Antibody Fv variants against a Nitrospirota thioredoxin domain-containing protein

The target is a thioredoxin domain-containing protein from Nitrospirota: MPGIVEDVRDENYKEFTDAPASIVAYGLATCEPCKTYDPILEEIAAKFPDVKVGKAKMHIPGRCREIKKSHTFETYPTTHFFANGTLLLTREGVMEPAELAALISDHLIK

The starting Fv, with its heavy chain (HC) and light chain (LC) each numbered sequentially, is: VH: QVQLQQSGADLVRPGASVKLSCTASGFTLADYAIHWVKQRPEQGLEWIGRIAIYIGNTKYAPKFQDKATLTADTSSNTAYLQLSSLTSEDTAVYYCGRSGQLDSWGQGTTLTVSS VL: DIVMTQSQKLMSTSVGDRVSITCKASQIISSLLAWYQQKPGQSPKPLIYLASSRLTGVPDRFTGSGSGTDFTLTINNVQSDDLADYFCLQLFQFPRTFGAGTKLELK

Folding the sequences together gives this model.
């Protein structure tokens, strides 16, 4: 469904990030700020239907093994912004909806 | 805390060039896009362009493609708008703003182009 | 370029009234619209982002609504401090484009 937060894992990571515009939020089950971020990601996905919005659950065994080889994070949540497979931007922590919308508008839409 | 301080009013002759400055405090300029906007009383607000140093990218409105040049100096935390081949049509107030939502605006710089 | 039309250039009102300022986009822009307030001699002040979300510190008597092409800024219980120019801005595509503005004044 357009406008939803998708589950991102090893099996779909390349296809997901190869899209013209995508963001991936990385999180853990024990990360309380990640719970705060979830409804913000849902709002952004709904308001930007042409941007793929995904969440990678880094705590689930075997799900993000290859992703972990490519990326190490000291802070959760962390958000990556991709255009056509190119990582443009990394932001640590929970972003308020206005800031996340601004970054998407500035860099990920035409 | 978050502030954009613009250079003072300027009076210049037609045909000259001018470089307006916008200095950020309370945030690192390299982490945000900086937008520039022109305002004239009868013409309203016109978006000139934006510079995003962190991705090496600058965009201009087509109307300003041959008029404006956006640059930045990360060591002084300052963005610049250069306007070339000035005419009376360039007389305006110029604003810089942070990010695409323009959540923080400078105070404006009045530019007067007069012979 | 996307044209943003504010058909009401001037609106007269009284303190306590409810006022609706409209903005129409020349194409669908989803909810990628912001509203700004500007008083004489001042820089614009942001009010609304993503068509309906208030920025921190903006009184809740300001509400934004709409999506697609038709957008409205509603001011409930107008105060004398609300007398200003109001502009919409689309953030759907480059170049960014503003509406021409709506001036709100007292009757």

All structures and effects on binding described here are computational predictions, not measurements.

As a variant of the starting design, HC Q101P is a weaker predicted binder. The original glutamine, in CDR-H3, rests against target A102. The variant yields no reliable pose, so its contacts cannot explain the loss, though proline may restrict the shape of the loop.

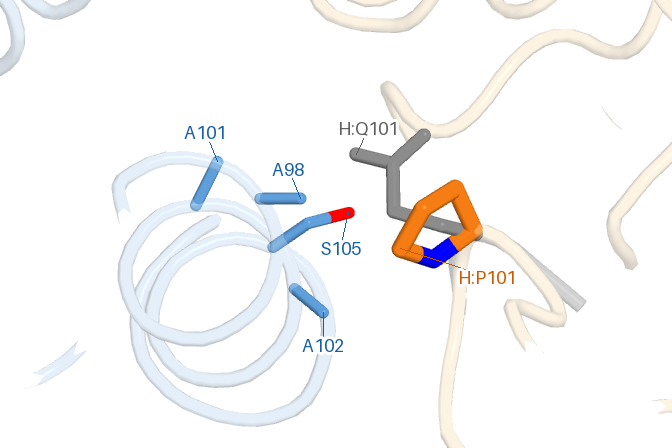
HC Q101P near target A98, A101, A102 and S105, with the old side chain in gray, the new one in orange and target residues in blue. These views use one predicted model apiece and draw its polar contacts as dashes; the text goes by what most predictions agree on, which may be fewer bonds.

The consequence of LC L50E is a large predicted loss in binding. This CDR-L2 leucine lies against target K47, F48 and A101, and its backbone hydrogen bonds to K47. The glutamate variant cannot be placed with confidence. A plausible reason is that a charge is costly to bury in this largely nonpolar patch, even beside a lysine.

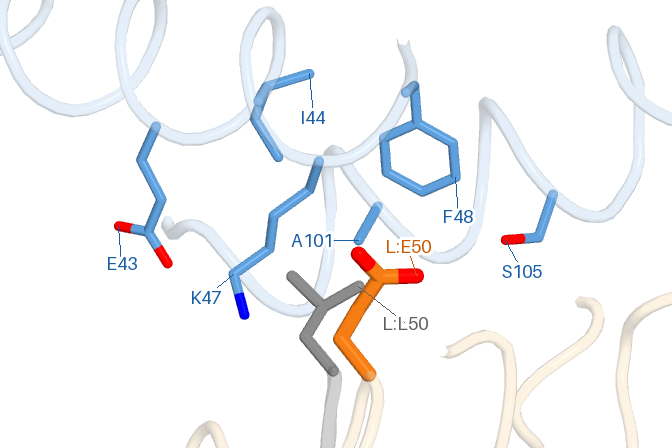
LC L50E with target K47, F48, A101 and their neighbors.

With HC D31N, HC Q101P and LC F92Y in place, the target is predicted to be engaged about as well as by the starting design, which remains the running best. HC N31 in CDR-H1 keeps the backbone hydrogen bond to target R91, and HC P101 meets target A98 instead of A102. In CDR-L3, LC Y92 settles against target I109, which the phenylalanine only grazes. Elsewhere, HC Y54 gains contact with target R91, while target D106 exchanges a salt bridge with LC R96 for one with HC R50 and loses its hydrogen bond to HC H35. These gains and losses may offset each other.

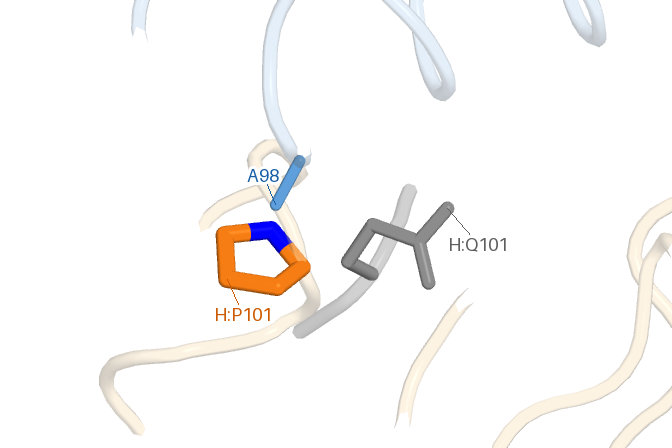
HC Q101P beside target A98, with the old binder laid onto the new pose.

If the binder carries HC D31K, it is expected to bind more strongly, and this variant becomes the running best. The backbone hydrogen bond to target R91 persists, and the lysine now also lies against that arginine. Charge alone would favor aspartate here, so the benefit may come from contact along the long lysine side chain.

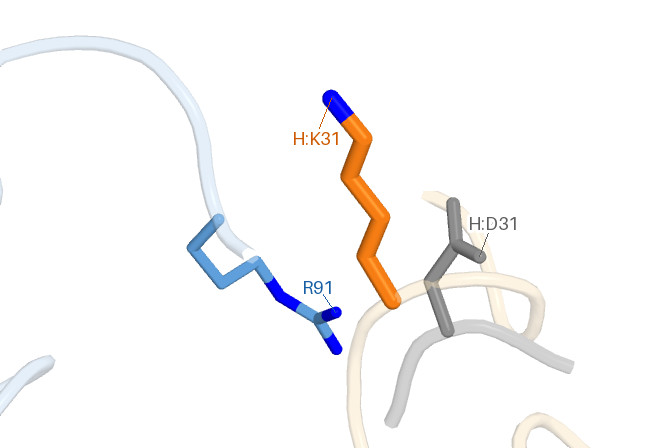
HC D31K beside target R91.

If LC L32I is introduced next, predicted binding improves, and the mutation is carried forward. The CDR-L1 leucine touches target F48 and I109, whereas isoleucine keeps only F48, and LC R96 gains contact with target S105. Branching closer to the backbone may let the neighboring loops sit better against the target.

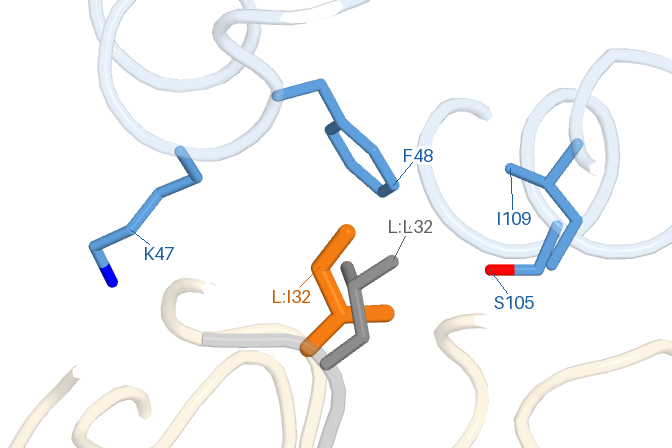
LC L32I among target K47, F48, S105 and I109.

As a variant of the running best, LC F92Y alone is predicted to be about equally effective, and it is not kept. Either ring only brushes target D50, I109 and K110, so the added hydroxyl appears to find no useful partner.

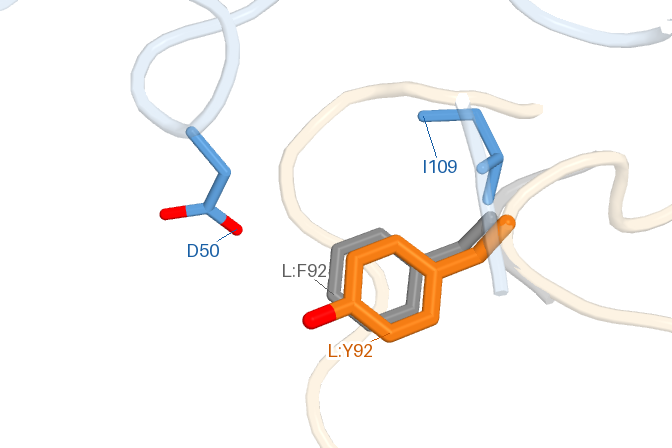
LC F92Y near target D50 and I109.

For LC L91A, the computed effect on complex formation is a loss. Both leucine and alanine at this CDR-L3 position make only marginal contact with target S105 and I109, so the contacts do not explain the result.

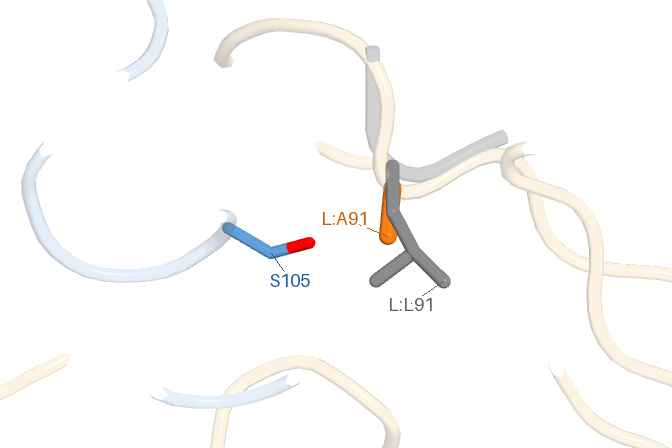
LC L91A near target S105.

With HC Y54M in place, modelled binding is worse than for the running best. The CDR-H2 tyrosine lies against target L89 and H107 and hydrogen bonds to the histidine, while methionine retains only L89. HC A33 and HC I55 pick up target D106 and L88, respectively, but packing is lost between HC K31 and target R91 and between LC R96 and target S105. The site seems to favor a ring with a polar tip over a flexible nonpolar chain.

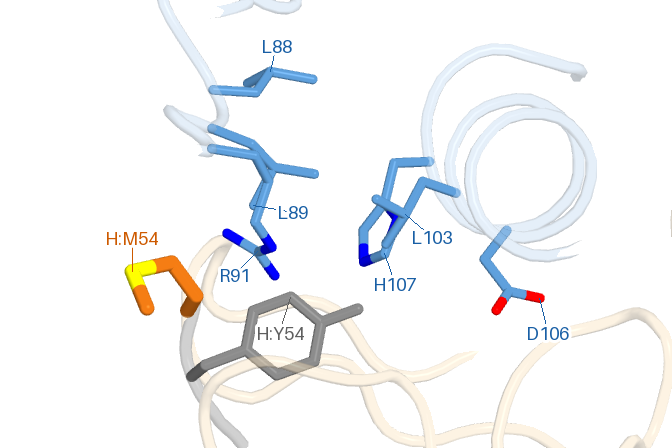
HC Y54M with target L88, L89, H107 and nearby residues.

If the binder is given HC Y32R, it is expected to bind about as strongly, and the tyrosine stays. This CDR-H1 residue remains against target E99, trading a hydrogen bond for a salt bridge. Any benefit may be cancelled elsewhere, since HC H35 and the HC G100 backbone lose their hydrogen bonds to target D106, and HC Q101 leaves target A102.

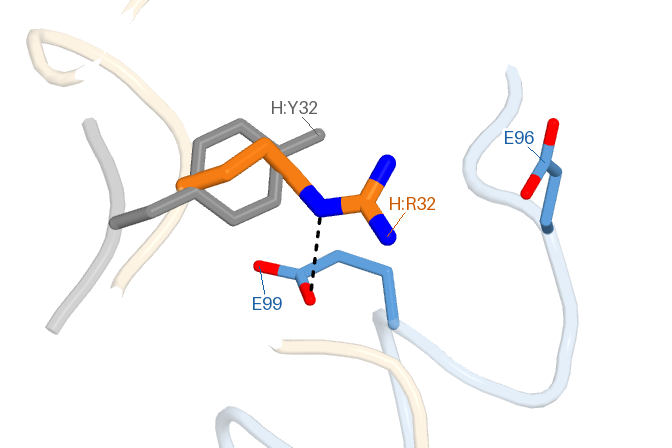
HC Y32R near target E96 and E99.

Introducing LC Y49W weakens predicted binding. The framework tyrosine covers target P97 and A98, but tryptophan holds only A98. The LC L91 backbone gains a hydrogen bond to target S105, while LC S53 loses one to target E43. The larger ring may fit this end of the target helix less well.

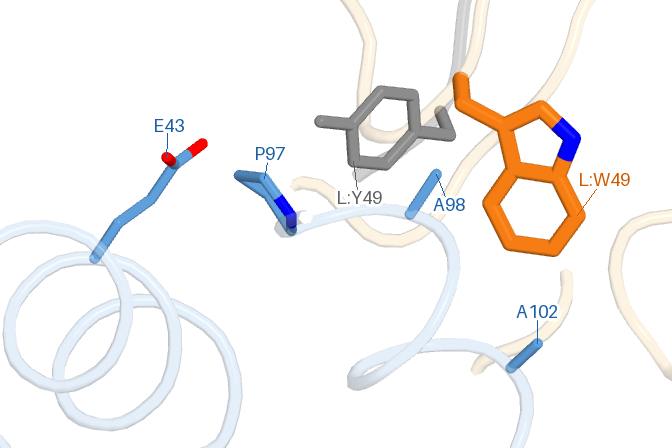
LC Y49W with target E43, P97, A98 and A102.

The LC L91H variant is a weaker predicted binder than the running best. Where leucine hardly reaches the target, histidine presses against target S105 and hydrogen bonds to it through both backbone and side chain. However, HC Q101 loses contact with target A102. The new bonds may not repay that loss or the cost of burying a polar ring.

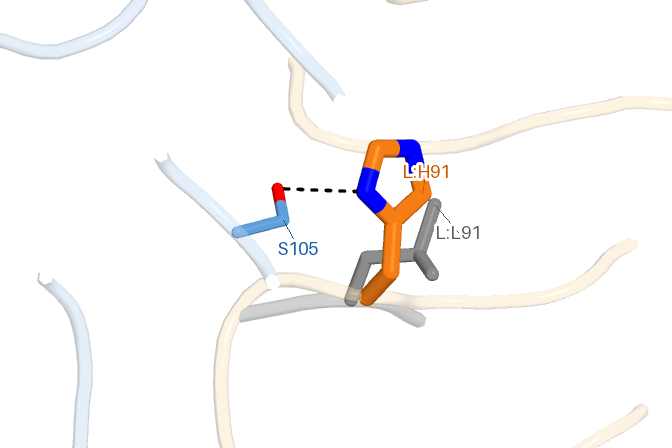
LC L91H beside target S105.

The predicted consequence of LC S31G is a large loss in binding. The CDR-L1 serine only skims target K47, and glycine makes no consistent contact. So small a change in contacts does not account for the drop, although glycine may make the loop too flexible.

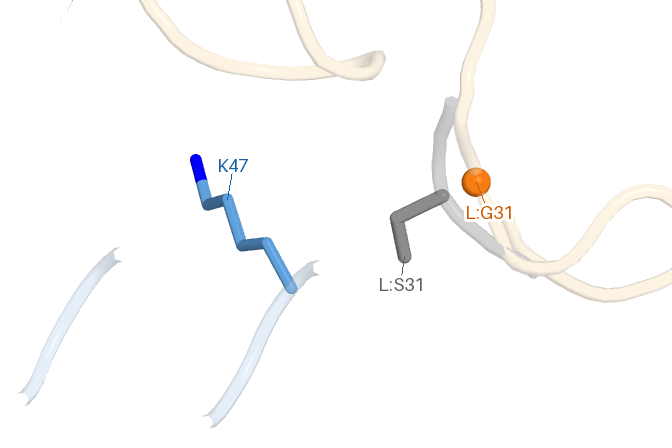
LC S31G near target K47.

With HC S99E in place, the target is predicted to be engaged less well. The CDR-H3 serine sits at the fringe of target A102 and D106. Glutamate reaches target L103 but brings its negative charge close to D106. The HC G100 backbone loses its hydrogen bond to that aspartate, and HC K31 no longer lies against target R91. Charge repulsion is a likely cause.

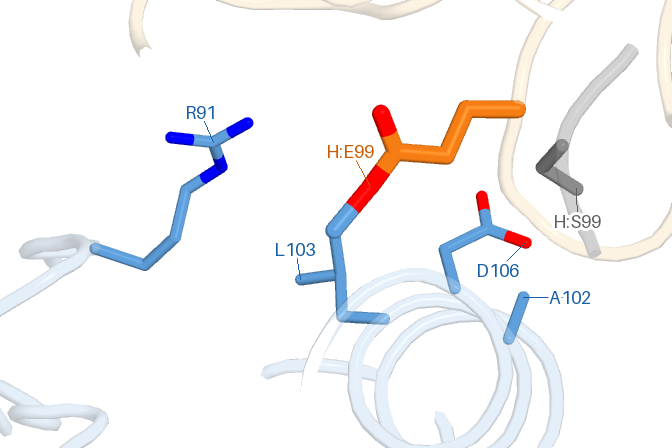
HC S99E among target R91, A102, L103 and D106.

If the binder takes HC S99G, HC G100D and LC L50V together, it is expected to bind far less strongly. HC G99 has no lasting target contact, and HC D100 sits near target D106 without the former backbone hydrogen bond. LC V50 still touches target K47, but loses the backbone bond to it and the contacts with target F48 and A101. Both the added acid and the shorter hydrophobic side chain could contribute, and this variant does not separate the mutations.

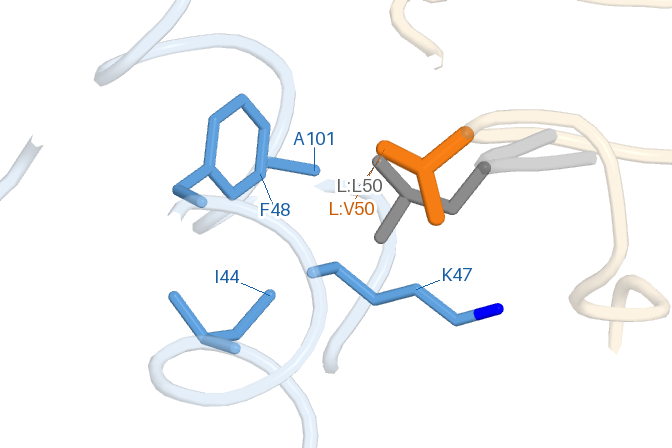
LC L50V with target I44, K47, F48 and A101.

If HC Q101F, LC S30Y and LC L91A are introduced, predicted binding improves greatly, and all three enter the running best. HC F101 covers target A101 and A102, as the glutamine does, but with a nonpolar ring. In CDR-L1, LC S30 only grazes target K47 and P49, whereas LC Y30 lies against target P49 and D50 and hydrogen bonds to D50. The LC A91 backbone now bonds to target S105, and LC R96 replaces its packing against that serine with a hydrogen bond. No single mutation can take the credit. Since LC L91A alone is unfavorable, it either behaves differently in this company or is outweighed by the others.

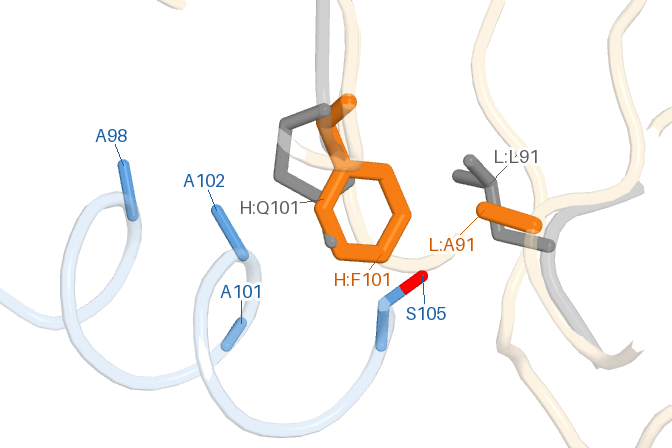
HC Q101F and LC L91A with target A98, A101, A102 and S105.

As a variant of this new running best, HC F101L is a weaker predicted binder. Leucine still contacts target A101 and A102, but LC Y49 loses a hydrogen bond to the backbone of target A98. The broader phenylalanine may cover the alanines better and help position that tyrosine.

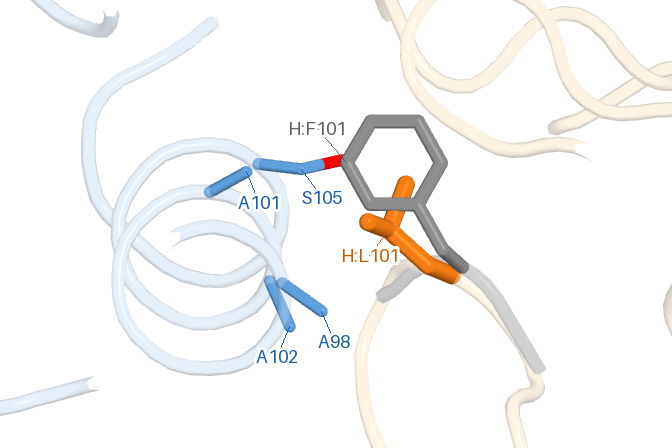
HC F101L with target A98, A101, A102 and S105.

The best design overall, predicted to bind far better than the start, carries HC D31K, HC Q101F, LC S30Y, LC L32I and LC L91A: VH: QVQLQQSGADLVRPGASVKLSCTASGFTLAKYAIHWVKQRPEQGLEWIGRIAIYIGNTKYAPKFQDKATLTADTSSNTAYLQLSSLTSEDTAVYYCGRSGFLDSWGQGTTLTVSS VL: DIVMTQSQKLMSTSVGDRVSITCKASQIIYSILAWYQQKPGQSPKPLIYLASSRLTGVPDRFTGSGSGTDFTLTINNVQSDDLADYFCLQAFQFPRTFGAGTKLELK

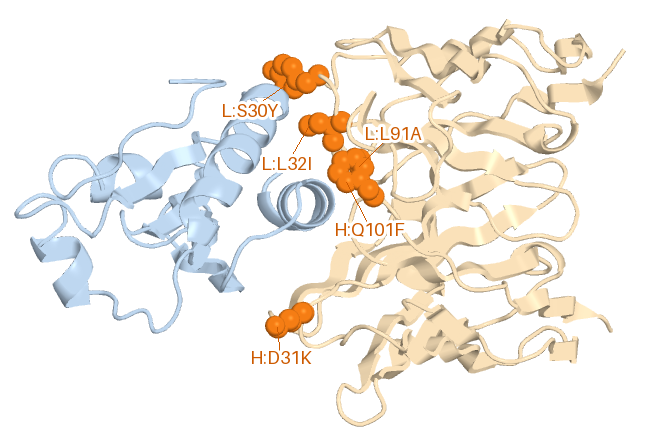
The whole final complex, with the target in pale blue, the binder in pale orange and side chains that differ from the start as orange spheres.

The predictions favor a binder that follows the chemistry of the target helix from P97 to H107. Its nonpolar stretch, target P97, A98, A101 and A102, suits the rings of LC Y49 and HC F101. Its polar residues call for hydrogen bond partners: HC Y32 for target E99, LC R96 and the LC A91 backbone for target S105, and HC H35, HC R50 and the HC G100 backbone for target D106. Tyrosine at HC 54 serves both target H107 and L89, and lysine is preferred to aspartate at HC 31, beside target R91. The adjacent target patch from K47 to D50 favors the aliphatic side chains of LC L50 and LC I32, with LC Y30 at its edge as part of the best combination.

The predictions argue against acidic residues near target D106 or at LC 50, glycine at LC 31, and lone changes to proline at HC 101 or to alanine or histidine at LC 91. Hydrophobic side chains are not interchangeable here, since tryptophan at LC 49, methionine at HC 54 and leucine at HC 101 all fall short of the rings they replace. A new hydrogen bond or salt bridge is not expected to be enough by itself, especially when it disturbs existing contacts along the helix.